# An antibody Fv against a bacterial GIY-YIG domain-containing protein

A helical glutamate stood out in the site on the target, a bacterial GIY-YIG domain-containing protein. The starting antibody Fv met it with a salt bridge, a backbone hydrogen bond and aromatic packing all at once. However plausible, the structures and binding effects described here were predicted, not measured.

Target sequence: MKQGYVYIMSNHSRSTLYIGVTSNLERRILEHKSSTGSKFTTHYHLTDLLYYEPVEGMENAIRREKQLKAWHREWKWTLINAENPDLKDLSVGWFTEKEIQEYSRNANGRSP

Starting Fv: VH: EVTLKESGPALVKPTQTLTLTCTFSGFSFSTGYNTVGWIRQPPGKALEWLANIEQKDEKYYNPSLKNRLTISKDTSKNQVVLTMTNMDPVDTATYYCARIRFFRVVVWGQGTMVTVSS VL: DIQMTQSPSSLSASVGDRVTITCLASEDIDRYLAWYQQKPGKAPKLLIYAADRLASGVPSRFSGSGSGTDYTLTISSLQPEDFATYYCQQTDDDSLTFGGGTKVEIK

Computed backbone of the complex, before any changes:
């Protein structure tokens, strides 16, 4: 059974939240940091990972993503603050500068 | 520099349980997003993935062997432990500990040979 | 579980030959494929990831290609240090399935 992840990205000022779902967390977060994610996340510079949770099975992960997207903004912040009260970018140290630059939007566009 | 080193018995009798320990350095489960796994290779044969353990204790097992495998980690010791029950001579192999990134092996341990015989 | 079928299982070649090794996936893996080189008595070494990207320090005579279910490793001009066993591995999902290997021997 394929593992899923639901995650929440934000910009530097923490004014915008983006909720996503993926089967490969490393690959997806690298895409966000390299500006090779969606047009929305690239335009708003949503490069900081505030929260993620593993979910057993992609169907369940998609259901969880839809649930979180329907939540009031305050409830999303309550979820984030329970595990990340300092609102740190949880993905600091996950990738080297070379890895990020290699997968920039101007490269082949394929994440590793 | 990331390194991984396997330790455990070189000889196991049929039906016994194998316990292998991987001790690693250059990264930690206390920060970041890390995955450590095990791959084995019988003499002269192909590589076979066994199990992975990820940062939030997510565990993945080769479906054909999952009823015999248990993987765990000890973050404070920088160790990952694999247990495999009911060993048989066909399980004779070199067992590798590995750092996994993006579902591929980026650093291999040196491997430890485990022979299963009476 | 994604099955990987590698061919040939062995081949003999001379220095300077062009060598081609094929890897077939049981389903579309969207170019998420790695190639490893293994010399006797040693752990494998990553050569190629994402089907066609060379790992750091890998000579340019190695190349990868393919899409969907069909993938190829090519050594454009075989060198003495290239006699080894080569493995493909799908990197599309968390089951990390390897091919059966291709042993490249000196003719």
């Amino acid at each position: 059974m394929k593992q899923g992840y639901v995650y929440i990205m934000s910009n530097h000022s923490r004014s915008t939240l983006y909720i996503g779902v993926t089967s490969n967390l490393e690959r997806r977060i690298l895409e966000h940091k390299s500006s090779t994610g969606s047009k929305f996340t690239t335009h708003y510079h949503l490069t900081d990972l505030l929260y993620y949770e593993p979910v057993e099975g992609m169907e369940n992960a998609i259901r969880r993503e839809k649930q979180l997207k329907a939540w009031h903004r305050e409830w999303k912040w309550t979820l984030i603050n329970a595990e990340n009260p300092d609102l740190k970018d949880l993905s600091v140290g996950w990738f080297t500068e070379k890895e990020i630059q290699e997968y920039s939007r101007n490269a082949n566009g394929r994440s590793p | 520099e990331v390194t991984l080193k396997e330790s455990g018995p070189a000889l196991v009798k049929p039906t016994q349980t194998l316990t292998l320990t991987c001790t690693f350095s250059g990264f930690s489960f206390s920060t970041g997003y890390n995955t450590v796994g095990w791959i084995r290779q019988p003499p002269g044969k192909a590589l076979e993935w066994l199990a992975n353990i990820e940062q939030k204790d997510e565990k993945y097992y080769n479906p054909s062997l999952k009823n015999r495998l248990t993987i765990s980690k000890d973050t404070s010791k920088n160790q990952v432990v694999l247990t495999m029950t009911n060993m048989d001579p066909v399980d004779t192999a070199t067992y590798y500990c590995a750092r996994i990134r993006f579902f591929r092996v980026v650093v291999w341990g040196q491997g430890t040979m485990v022979t299963v015989s009476s | 579980d994604i099955q990987m079928t590698q061919s040939p299982s062995s081949l003999s070649a001379s220095v300077g030959d062009r060598v081609t090794i094929t890897c077939l996936a049981s389903e579309d893996i969207d170019r998420y494929l790695a190639w490893y080189q293994q010399k006797p008595g040693k752990a494998p070494k990553l050569l190629i990831y994402a089907a066609d990207r060379l790992a750091s320090g890998v000579p340019s005579r190695f190349s990868g290609s393919g899409s969907g279910t069909d993938y190829t490793l090519t050594i454009s001009s075989l060198q003495p240090e290239d006699f080894a066993t080569y493995y493909c591995q799908q990197t599309d999902d968390d089951s990390l399935t390897f091919g059966g290997g291709t042993k490249v021997e000196i003719k």

Numbering runs sequentially along each chain, without an antibody scheme. H: and L: mark the binder's heavy and light chains, and unprefixed residues, such as that glutamate, Glu26, belong to the target. Each design was made from and compared with the baseline, the best sequence up to that point.

## The heavy-chain loops and their light-chain flank

The predicted effect of H:K56F with L:S56I was much weaker binding. In CDR-H2, H:Lys56 had formed a salt bridge with Glu83, lain against Tyr52 and hydrogen-bonded to its backbone, whereas L:Ser56 had no lasting contact. The design could not be placed reliably on the target, but phenylalanine's inability to make those polar bonds offered a possible cause.

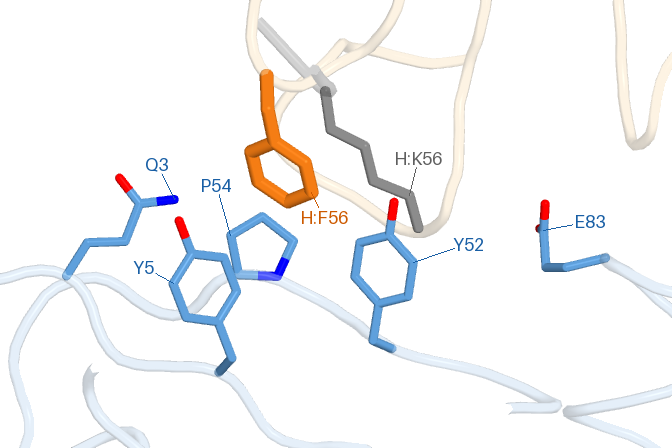
H:K56F is shown near Tyr52, Pro54 and Glu83, with the old side chain gray, the new one orange and target residues blue. The close-ups each come from a single predicted structure, whose polar contacts are dashed; the discussion ignores those that don't recur across predictions.

With H:F102N and L:D94R, the predicted affinity fell. In CDR-H3, H:Phe102 had nestled among Glu26, Arg27, Leu30, Phe95 and Pro112. Asparagine kept the backbone bond to Glu26 and engaged Arg27, but gave up the hydrophobic partners. L:Arg94 retained a bond to the Gln3 backbone and added another to that of Ser23, apparently too little to compensate.

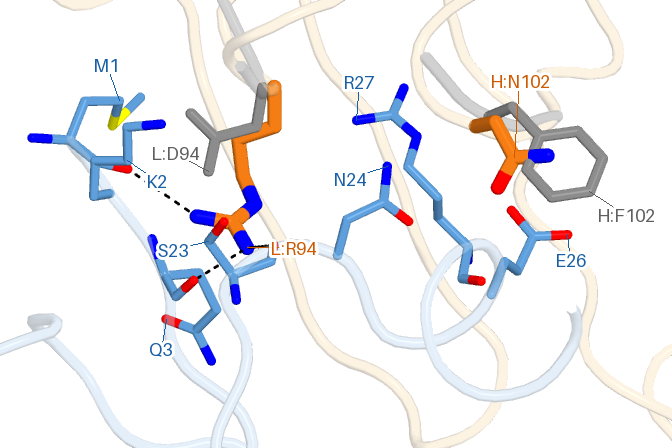
H:F102N and L:D94R appear with Gln3, Ser23, Glu26 and Arg27.

Following H:G32F and L:T91Y, the modelled complex showed severely impaired binding. H:Gly32 had only grazed Trp94, and L:Thr91 had bonded to Arg27 through its backbone. The new rings may have crowded these positions, although no dependable structure emerged to show it.

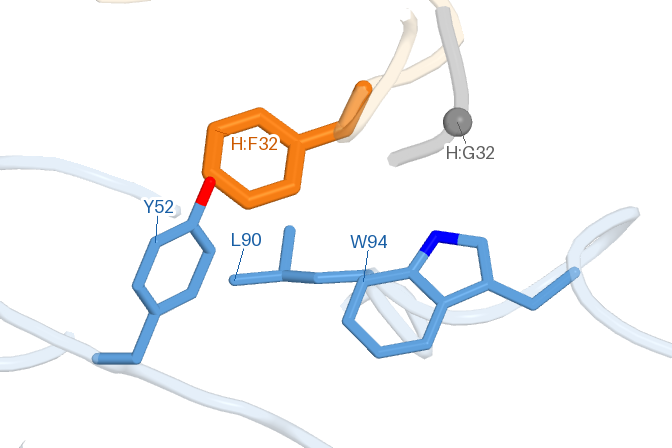
H:G32F is drawn with Tyr52, Leu90 and Trp94.

Applied to the baseline, H:F102V with L:Y49W was predicted to disfavor binding strongly. The framework residue L:Tyr49 had hydrogen-bonded to Glu102 and, like H:Phe102, rested on Pro112. Tryptophan lacks that hydroxyl, and valine lacks a phenyl ring's reach. With the new arrangement uncertain, either loss could have been responsible.

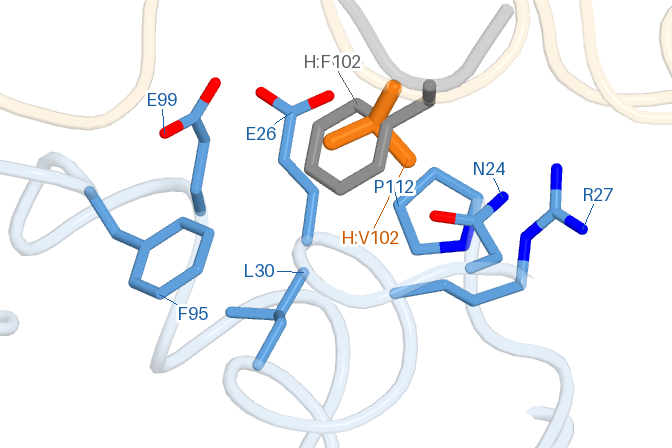
H:F102V is overlaid on the baseline pose among Glu26, Arg27, Leu30, Phe95 and Pro112.

The computed result of H:Y60S with H:F103P was far weaker binding. H:Tyr60 had hydrogen-bonded to the strand residues Gln3 and Tyr5, while H:Phe103 had leaned on Asn24. No trustworthy complex was obtained. Besides the loss of both rings, proline's restricted backbone may have distorted CDR-H3.

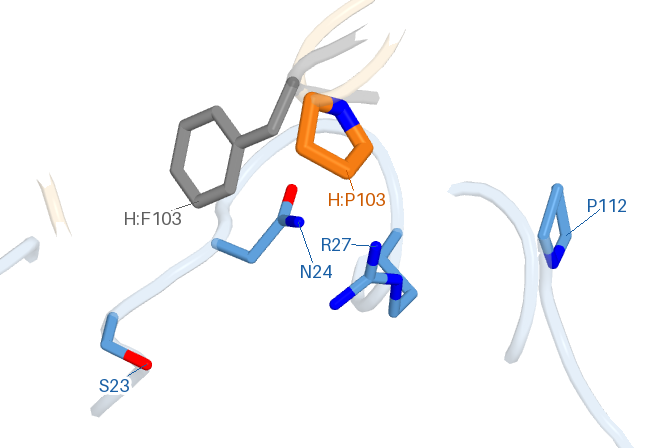
H:F103P is superimposed on the baseline pose near Ser23, Asn24 and Arg27.

With H:R101H and H:F102Y, the computed affinity fell sharply. H:Arg101 had formed salt bridges with Glu26 and Glu99 and a bond to the Trp94 backbone, a role for which the shorter, mostly neutral histidine seemed ill suited. Tyrosine also brought a hydroxyl to the partly hydrophobic niche of H:Phe102. The binding geometry remained unresolved, so both explanations were tentative.

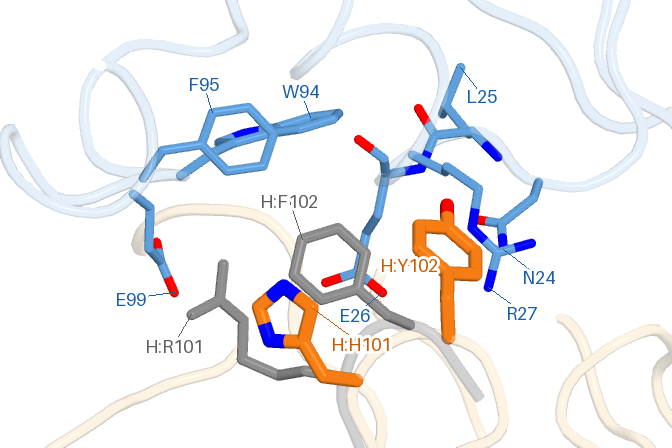
H:R101H and H:F102Y are laid onto the baseline pose with Glu26, Trp94, Phe95 and Glu99.

Following H:F102W and L:A50D, the complex showed greatly impaired binding in the prediction. Tryptophan may have been too large for the space by Leu30 and Phe95, while aspartate put a charge where L:Ala50 had merely brushed Arg110 and Ser111. The Fv found no convincing placement that could distinguish these effects.

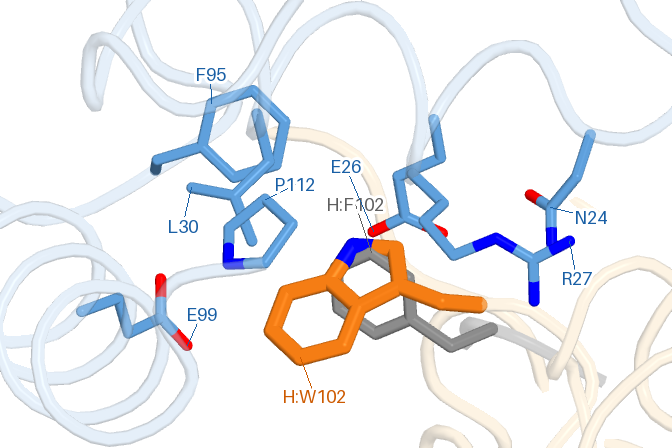
H:F102W appears among Glu26, Arg27, Leu30, Phe95 and Pro112.

## The target's strands and the loops around them

Applied to the baseline, H:E58D with H:R104H was roughly binding-neutral in the model. H:Asp58 kept the contact with Pro54 and added packing and a hydrogen bond with Tyr5, but H:Tyr60 lost its bond to Gln3 and H:Arg101 its bond to Trp94. H:His104, like the arginine, scarcely reached Pro112. Gains and losses may have cancelled, and neither mutation was kept.

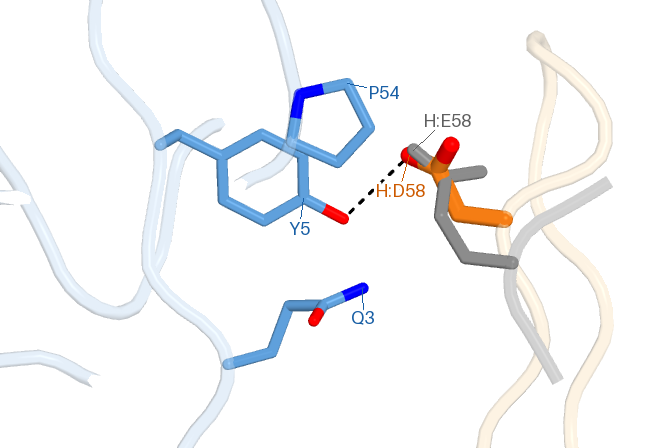
H:E58D is shown with Gln3, Tyr5 and Pro54.

The expected effect of H:K56R with L:R53N was much weaker binding. Arginine preserved the charge of H:Lys56, but its broader tip may have fitted poorly by Tyr52 and Glu83. Asparagine, meanwhile, may have fallen short of the Arg110 backbone, to which L:Arg53 had bonded. No reliable structure settled the matter, and the starting Fv remained the baseline.

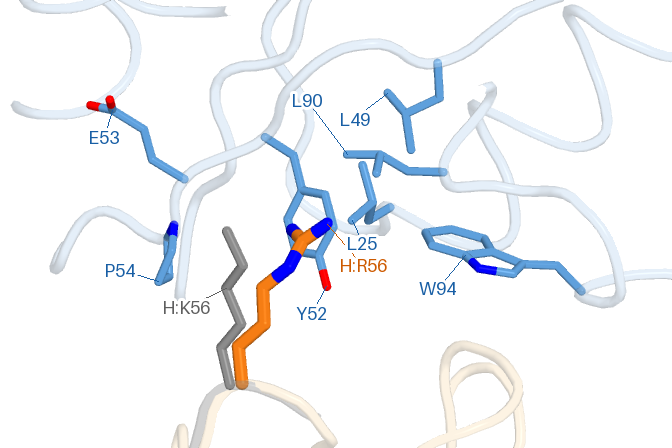
H:K56R is overlaid on the baseline pose near Tyr52, Glu53 and Pro54.

With H:Y33F and L:A55E, the predicted affinity rose. In CDR-H1, H:Phe33 gave up the hydrogen bond to Tyr5 but still lay against Leu25, Glu26, Tyr52 and Trp94, suggesting that this largely hydrophobic patch needed only the ring. L:Glu55, like the alanine, made no persistent contact. Elsewhere, H:Arg104 settled against Pro112 and H:Tyr60 lost its bond to Gln3. Neither mutation could be credited alone, and both entered the baseline.

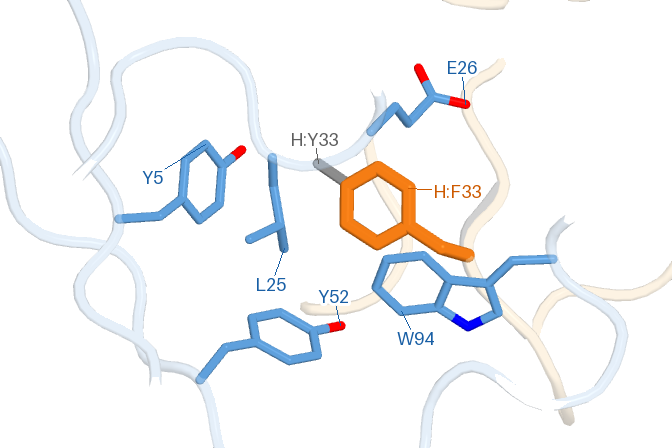
H:Y33F is drawn with Tyr5, Leu25, Glu26, Tyr52 and Trp94.

Following H:Y60T and L:R53Y, the modelled complex showed improved binding. H:Thr60 stayed against Gln3 but lost the bond to Tyr5. In CDR-L2, L:Tyr53 kept the bond to the Arg110 backbone and gained another to Asn106, perhaps holding the target's C-terminal loop more securely. The pair was carried forward.

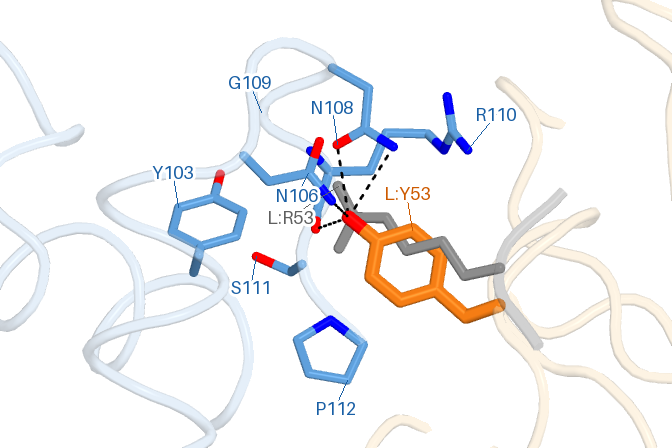
L:R53Y appears beside Asn106, Arg110 and Pro112.

Applied to this new baseline, H:Q55N with H:E58V was predicted to favor binding. H:Asn55, like the glutamine, only skimmed Tyr52. H:Val58 lay against Gln3 as well as Pro54, although H:Phe33 lost some packing with Tyr5. A compact nonpolar side chain may have suited this strand surface, where the glutamate had formed no salt bridge. Both mutations were retained.

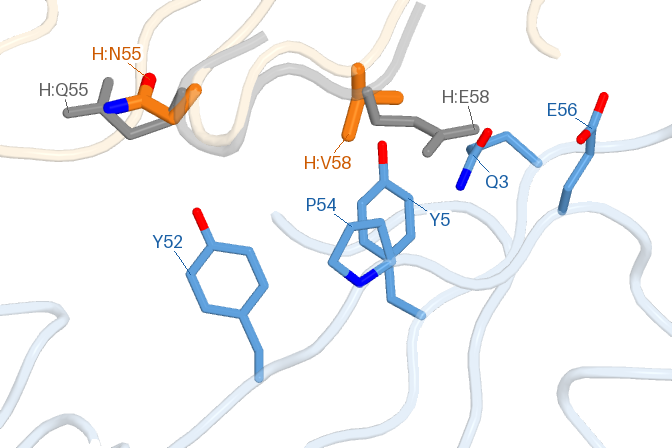
H:Q55N and H:E58V are shown with Gln3, Tyr5, Tyr52 and Pro54.

## The C-terminal loop and the adjoining helix

The predicted effect of L:R31L with L:S56Q was binding neither appreciably stronger nor weaker. In CDR-L1, leucine replaced a positive charge close to Arg110 with packing against that residue, and L:Gln56 gained a hydrogen bond to Lys98. These seemingly helpful contacts did not explain the flat result, and the baseline stood.

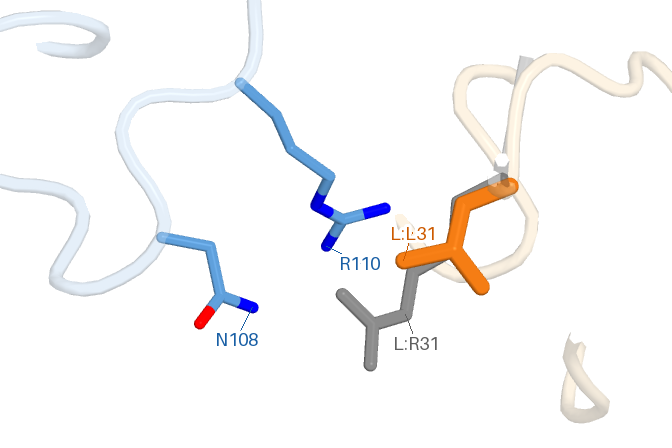
L:R31L is drawn beside Asn108 and Arg110.

With L:R31S and L:S56T, the computed affinity stayed about where it was. Serine also removed the like charge but hardly met Arg110, and L:Thr56 made only glancing contact with Lys98. The repulsion therefore seemed to cost little, and this pair was also set aside.

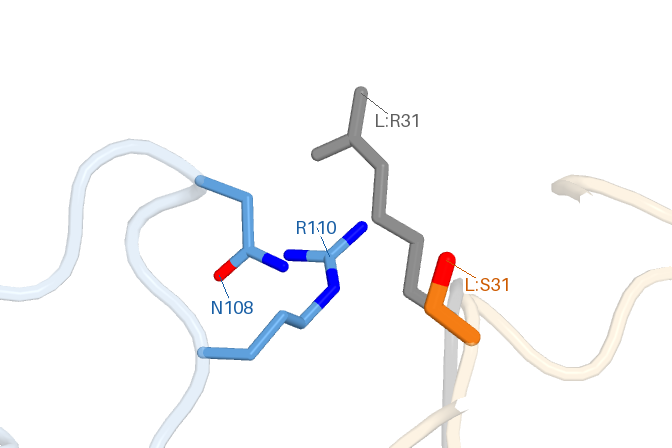
L:R31S appears with Asn108 and Arg110.

Following H:F102N and H:F103M, the modelled complex showed impaired binding. H:Asn102 hydrogen-bonded to Asn24 and Arg27 and kept its backbone bond to Glu26, yet lost Leu30, Phe95 and Pro112. H:Met103 retained little of the packing on Asn24. Polar bonds again seemed a poor exchange for aromatic surface, and the mutations were not kept.

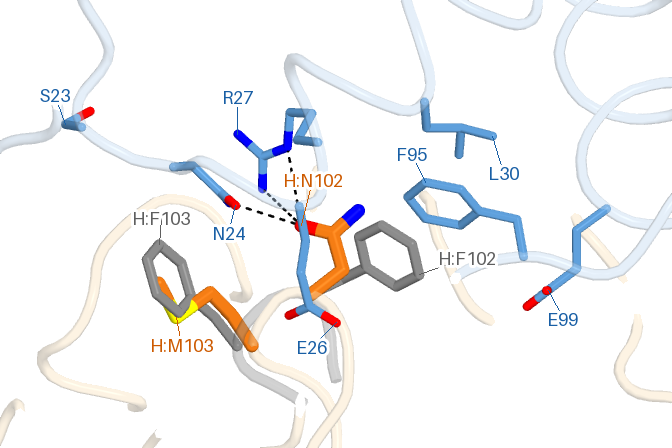
H:F102N and H:F103M are shown among Asn24, Glu26, Arg27, Leu30 and Phe95.

## The interface as a whole

The best design combined H:Y33F, H:Q55N, H:E58V, H:Y60T, L:R53Y and L:A55E. Its interface was modelled with confidence, and its predicted binding was far better than that of the starting Fv.

Final Fv: VH: EVTLKESGPALVKPTQTLTLTCTFSGFSFSTGFNTVGWIRQPPGKALEWLANIENKDVKTYNPSLKNRLTISKDTSKNQVVLTMTNMDPVDTATYYCARIRFFRVVVWGQGTMVTVSS VL: DIQMTQSPSSLSASVGDRVTITCLASEDIDRYLAWYQQKPGKAPKLLIYAADYLESGVPSRFSGSGSGTDYTLTISSLQPEDFATYYCQQTDDDSLTFGGGTKVEIK

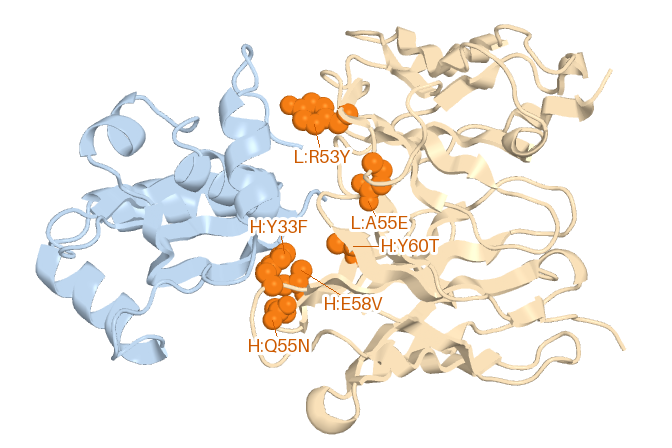
The final complex is shown with the target pale blue, the binder pale orange and side chains that differ from the start as orange spheres.

The predictions favored phenyl rings on the target's hydrophobic patches: H:Phe102 against Leu30, Phe95 and Pro112, and H:Phe33 against Leu25, Tyr52 and Trp94. Around these, they favored keeping H:Phe103 on Asn24 and the charge pairs of H:Lys56 with Glu83 and H:Arg101 with Glu99. The salt bridge from L:Asp30 to Arg110 and the bond from H:Glu54 to Tyr5 persisted but were never varied. The better designs also brought compact side chains, H:Val58 and H:Thr60, to the strands and a hydrogen-bonding aromatic, L:Tyr53, to Asn106, whereas replacing L:Arg31 made little difference.

The predictions disfavored every design that replaced H:Phe102, H:Phe103, H:Arg101 or H:Lys56, even conservatively, as well as the one that put large rings in place of H:Gly32 and L:Thr91. Because mutations always came in pairs, each preference remained an inference, best supported for H:Phe102.